Side-chain replacements in a minibinder against SlyB

The target is the SlyB protein from Flavobacterium, possibly a single domain of it.

Target sequence: MKSFLLSLVLCCSCFCFGQTAKDSIKLAKNTQKAQELTAKLVEQRTELAELEAKLIPIQEEAREKIEKAKASSSDNKRAASKLESDLDSRKKARRARNAGDQAADDAKQARKASDRLEDTEKDIKKLKSRIKSNEKKLEKLVQ

Starting binder sequence: GIIIIKIIMKIINKLQKIIEDLQEIIKELRKNNPGSRKEISIIQKIIVITQKIIVKLLKIIEELLEEQ

Predicted complex (target, then binder):
């Protein structure tokens, strides 16, 4: 009678201890994952803030270069019109050529500035998508 | 002679009209939609190429006038 009861108590204790230890290990594991993911999200949000701060001067440069290219294209058109009204003038031909060279250079610089803007916006979009994915993972870990 | 220069000037005028139209499209795309930046980049590449053609045509006019 005593021996049987002692065996039952020992079996119940071992079973309960095993379940408690398993639950504690799982909780520690999920807590570690949540801490790692939170640290990564902080790093990613810092990177995002840096990229968004850089976007402002990149947008302004693109705007400025596009306006400059528009102005030099207009100057080229005006110089070409003056040549058209005096087709024998070597002076007007040289002035139109010079205005054309400036317009070509300005158009190239506007394209380069716009490419930098596009690349930066792509980087921001990709980072935002990664952040959203990691936030969803963290939400699942915490329920 | 002058007939060839007149033909070249007609071509230059048409190319300049294309550039003006493309610049107006860029203005409208910038105003209306951040998602249009890929289209703006393509249009600007076309403008660069077109402006280079205009410069080459203007060089030909200079050369023709120097042969006089």

All structures and changes in binding here are computed predictions, and none is confirmed by measurement.

Design 1. The binder takes leucine in place of Ile2 and isoleucine in place of Leu58. For this variant, we'd expect weaker binding than for the starting baseline. Position 2 still rests against target Leu87, position 58 against target Ala96 and Arg97, and binder Ile26 gains contact with target Ile66. These contacts don't explain the decline.

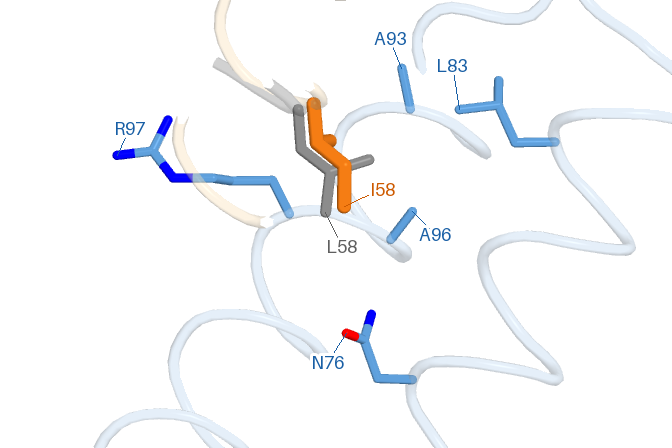
Isoleucine in place of binder Leu58 near target Ala96 and Arg97, with the old side chain gray, the new one orange and target residues blue. Throughout, dashed lines are the polar contacts of just the one model drawn; the discussion ignores those that don't recur across predictions.

Design 2. If valine goes in place of binder Glu20, predicted binding goes down. The salt bridge to target Lys77 disappears, valine finds no steady partner, and binder Gln23 loses its hydrogen bond to target Ser73. A short hydrophobic side chain probably suits this polar spot poorly.

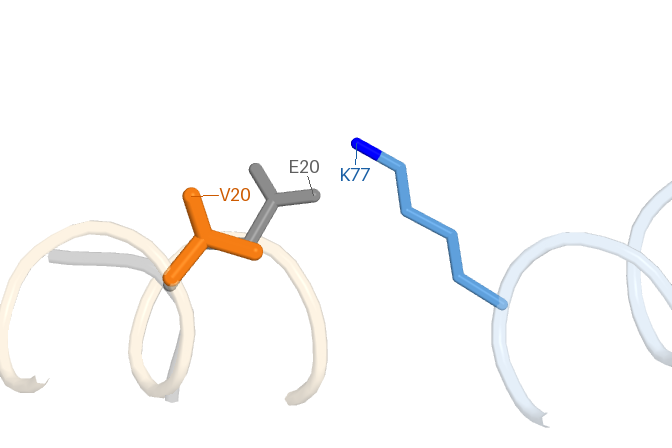
Valine in place of binder Glu20, with target Lys77.

Design 3. Should the binder adopt tyrosine in place of Arg30 and tryptophan in place of Lys59, the target is predicted to be held about equally tightly. Tyrosine keeps the contacts with target Arg63 and Ile66, while tryptophan lies against target Arg97 without lysine's like charge. Removing that repulsion brings no evident net benefit in this pair, and the baseline stands.

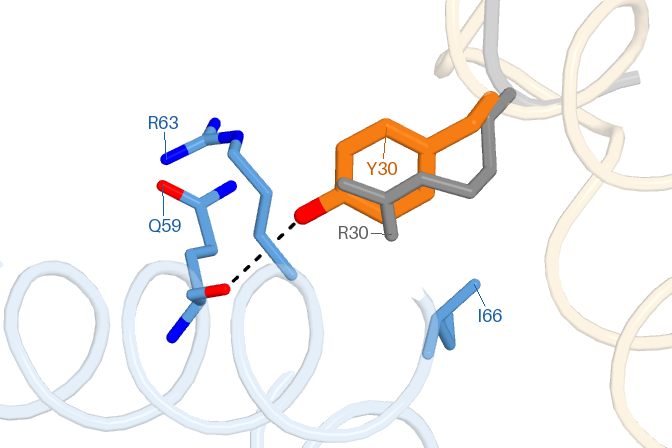
Tyrosine in place of binder Arg30, with target Arg63 and Ile66.

Design 4. Once histidine is in place of Ile54 and valine in place of Leu58, the binder is expected to grip far more loosely than the baseline. Beforehand, Ile54 only grazes target Asn76, and Leu58 sits against target Ala96 and Arg97. The variant cannot be placed reliably on the target, so its contacts are unknown.

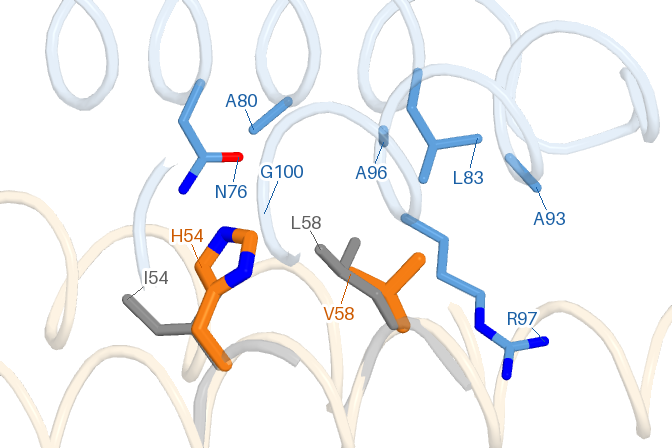
Histidine in place of binder Ile54 and valine in place of Leu58, with target Asn76, Ala96 and Arg97.

Design 5. For a binder with tyrosine in place of Ile2 and glutamine in place of Ile54, we'd expect far weaker binding than the baseline's. Ile2 originally touches target Leu87, but no trustworthy arrangement emerges for the variant. Both designs with a polar residue at position 54 fare badly, perhaps because isoleucine supports the binder's fold, though neither isolates it.

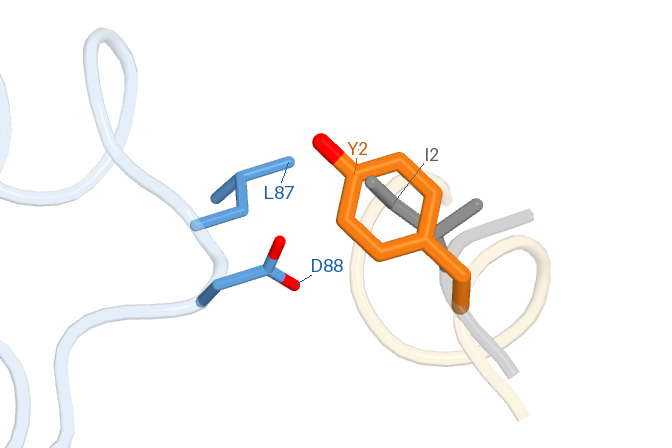
Tyrosine in place of binder Ile2, with target Leu87 and Asp88.

Design 6. If the binder receives alanine in place of Glu20 and glutamate in place of Leu65, computed binding goes down. Alanine cannot keep the salt bridge to target Lys77, and a charge replaces the leucine that lay against target Asp88 and Arg90. Either could matter, but the modelled complex is too uncertain to tell.

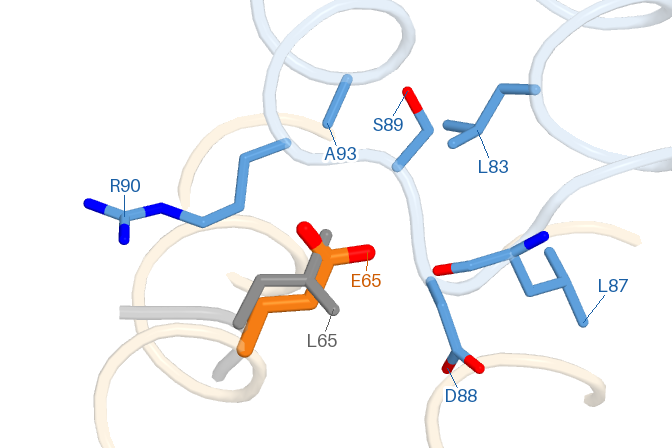
Glutamate in place of binder Leu65, overlaid on the baseline's pose, with target Asp88 and Arg90.

Design 7. Should tyrosine be adopted in place of binder Leu58, the target is predicted to be held far more tightly. The ring keeps target Ala96 and Arg97, extends to Gly100 and Asn76, and hydrogen-bonds to the latter. Binder Gln51 also gains a hydrogen bond to target Ser73. Tyrosine's reach and polar tip plausibly fill room that leucine leaves empty. This becomes the baseline.

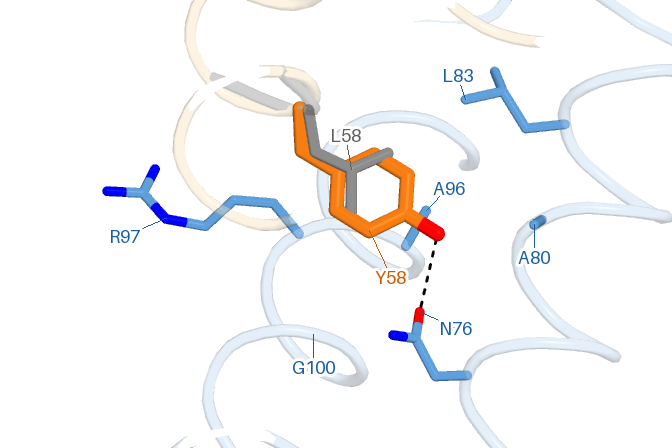
Tyrosine in place of binder Leu58, with target Asn76, Ala96, Arg97 and Gly100.

Design 8. Once alanine is in place of Met9, the binder's modelled grip is far looser than the baseline's. Methionine covers target Ala80 and Leu83, whereas alanine merely brushes target Leu87. Lost hydrophobic packing is the likely cost, and new hydrogen bonds elsewhere do not repay it.

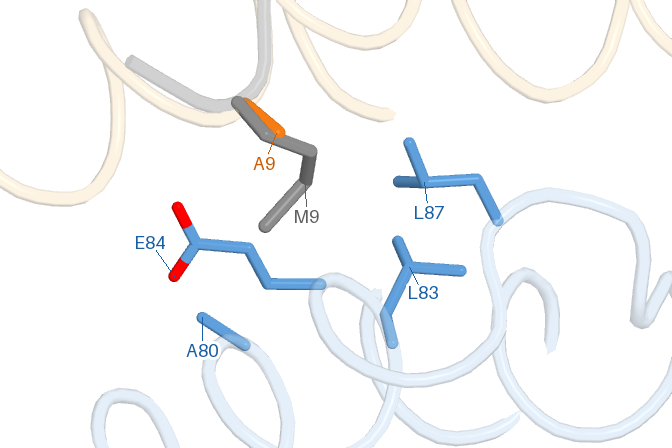
Alanine in place of binder Met9, with target Ala80, Leu83 and Leu87.

Design 9. With tryptophan in place of binder Ile5 and glutamate in place of Gln44, we'd expect far weaker binding than the baseline's. Tryptophan spreads from target Leu87 onto Leu83 and Glu84, and glutamate retains the contacts with target Arg111 and Ser114. However, binder Lys6, Gln23 and Arg37 lose contacts, suggesting that the added bulk or charge disturbs the wider fit.

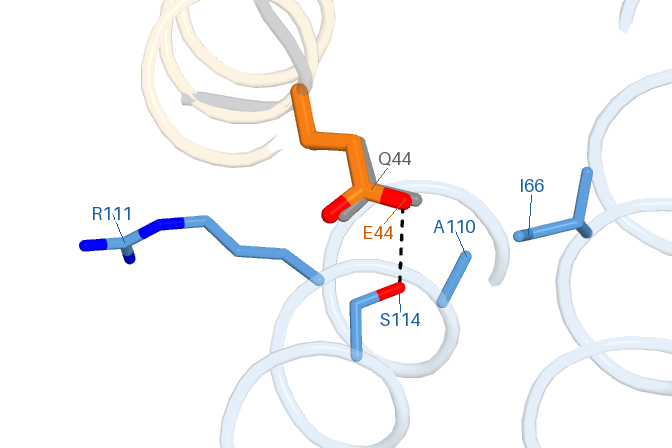
Glutamate in place of binder Gln44, with target Arg111 and Ser114.

Design 10. If glutamine goes in place of binder Asn13, predicted binding stays about flat. Both amides hydrogen-bond to target Glu84, so the extra length appears tolerated. The baseline keeps asparagine.

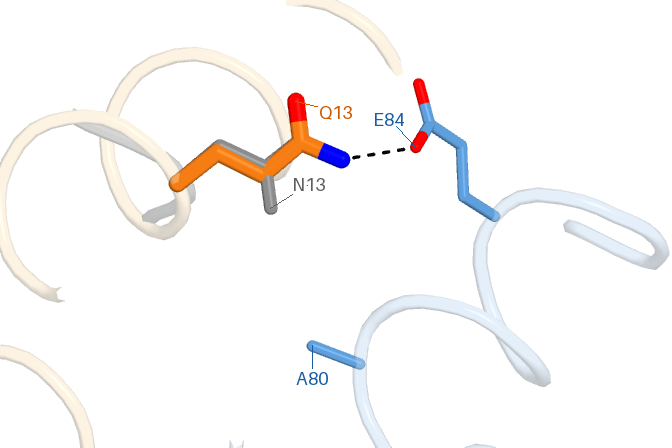
Glutamine in place of binder Asn13, with target Ala80 and Glu84.

Design 11. Should the binder take isoleucine in place of Asn13 and lysine in place of Arg30, its expected hold is far weaker. Isoleucine touches target Glu84 but cannot hydrogen-bond to it, and lysine scarcely reaches target Ile66, where arginine rested. Binder Gln23 and Gln51 also lose hydrogen bonds to target Ser73. Either replacement could be responsible.

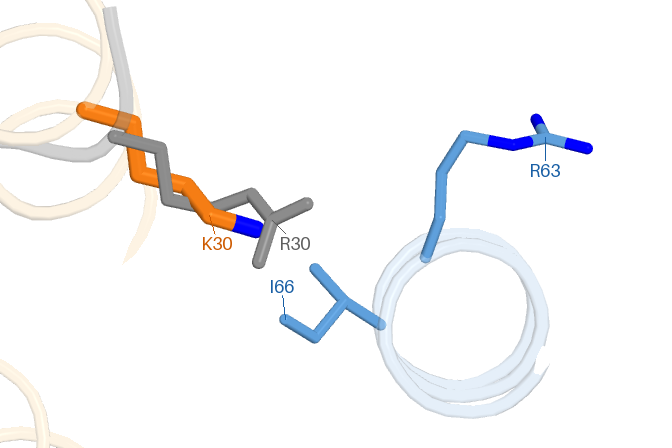
Lysine in place of binder Arg30, with target Arg63 and Ile66.

Design 12. Once arginine is in place of both Ile5 and Glu20, the binder is predicted to grip more tightly than the baseline. Where isoleucine simply touched target Leu87, Arg5 hydrogen-bonds to that loop residue's backbone and forms a salt bridge with target Asp88. Binder Arg20 trades a salt bridge for a like charge near target Lys77, so Arg5 seems the likelier contributor, though it is not isolated. Both enter the baseline.

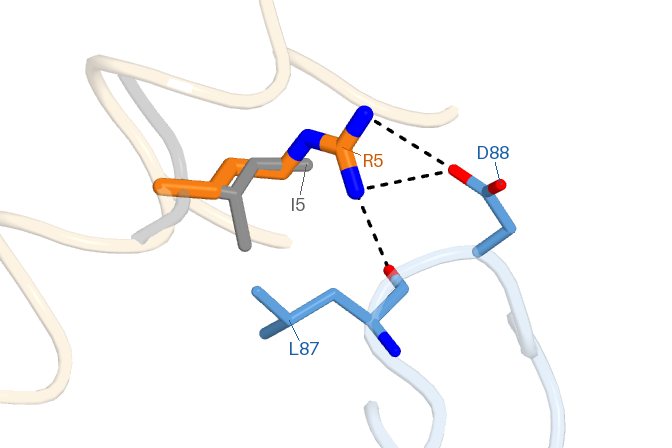
Arginine in place of binder Ile5, with target Leu87 and Asp88.

Design 13. For a binder with isoleucine in place of Arg5 and aspartate in place of Glu66, we'd expect far weaker binding than the baseline's. The polar links to target Leu87 and Asp88 vanish, and binder Met9 and Tyr58 lose some packing. Asp66 gains a salt bridge to target Arg90, which glutamate only skimmed. This fits a role for Arg5 without proving it.

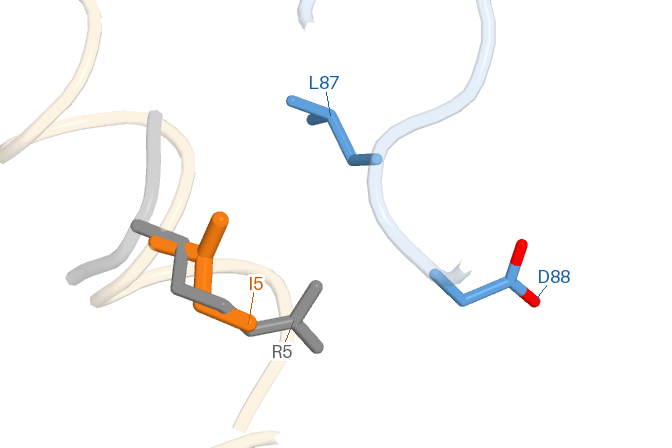
Isoleucine in place of binder Arg5, with target Leu87 and Asp88.

Design 14. If threonine goes in place of binder Ser41, computed binding stays roughly level. The hydrogen bond moves from target Asp115 to Glu118, apparently an even exchange of acidic partners. Serine stays.

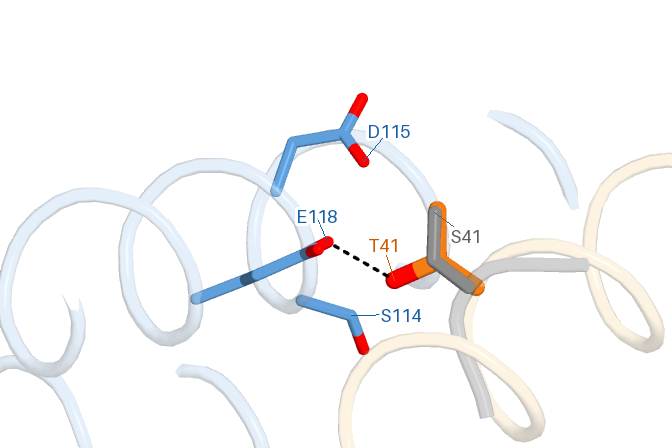
Threonine in place of binder Ser41, with target Asp115 and Glu118.

Design 15. Should the binder adopt leucine in place of Gln16 and glutamine in place of Arg37, the target is predicted to be held more tightly. Leucine touches target Asn76 as well as Lys77. Glutamine gives up the salt bridge to target Glu121 but keeps the packing there and hydrogen-bonds to the backbone of target Ser114. Binder Glu66 also pairs with target Arg90. Broader packing or the new polar links may explain the gain, and both replacements join the baseline.

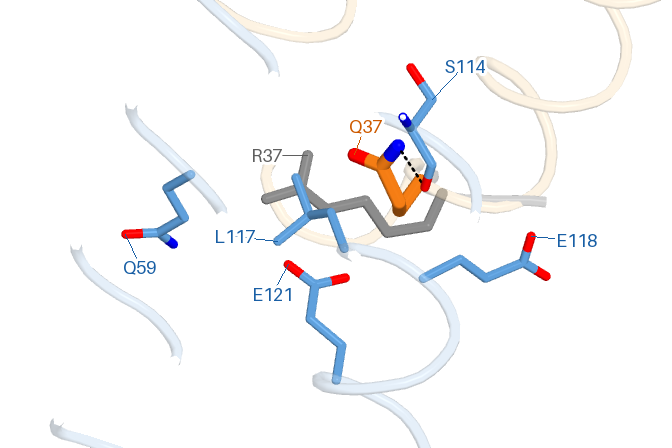
Glutamine in place of binder Arg37, with target Ser114, Leu117, Glu118 and Glu121.

Design 16. Once glutamine is in place of Arg30 and leucine in place of Gln44, the binder is expected to grip about as tightly as the baseline. Position 30 largely withdraws from target Arg63 and Ile66, while position 44 picks up Ile66 and loses its hydrogen bond to target Ser114. These shifts may cancel, and neither replacement is kept.

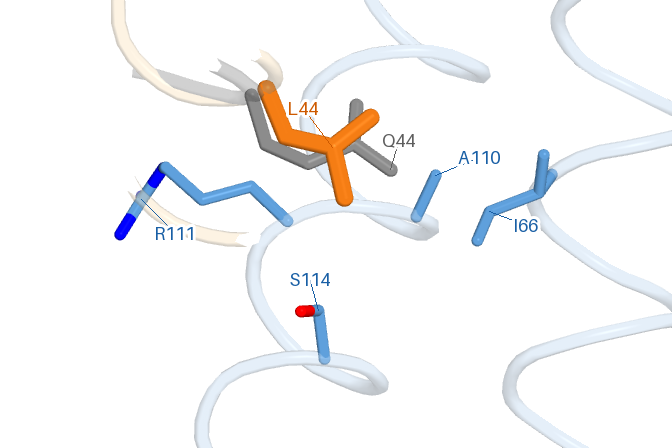
Leucine in place of binder Gln44, with target Ile66, Ala110, Arg111 and Ser114.

The best overall is design 15, carrying Arg5, Leu16, Arg20, Gln37 and Tyr58. Its interface is modelled with confidence, and its predicted binding is far stronger than the starting binder's.

Final sequence: GIIIRKIIMKIINKLLKIIRDLQEIIKELRKNNPGSQKEISIIQKIIVITQKIIVKLYKIIEELLEEQ

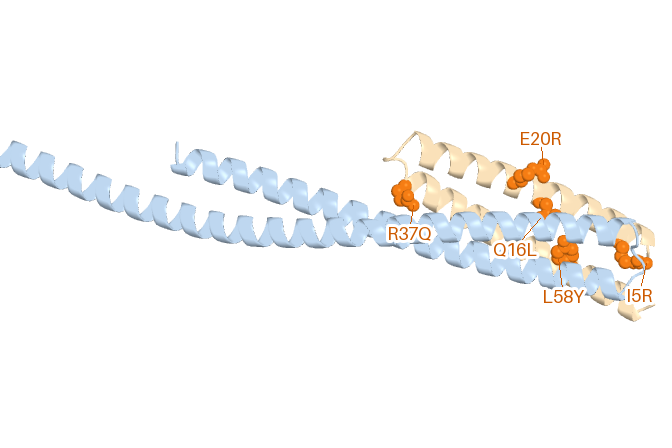
The final complex, with the target pale blue, the binder pale orange and side chains that differ from the start as orange spheres.

Against this target, the predictions most clearly favor tyrosine at binder position 58, reaching target Asn76, and a long hydrophobic methionine at position 9, over target Ala80 and Leu83. Single replacements support both. Paired replacements favor arginine at binder position 5, facing the target's Leu87 and Asp88 loop, and leucine at 16 together with glutamine at 37. Either amide serves at binder position 13, opposite target Glu84, and either serine or threonine at 41.

The predictions disfavor alanine at binder position 9 and valine at 20, where long charged side chains of either sign appear acceptable. With less certainty, since these changes came in pairs, they also discourage isoleucine or valine at binder position 58, polar residues at 54, tryptophan at 5 with glutamate at 44, isoleucine at 13 with lysine at 30, and alanine at 20 with glutamate at 65.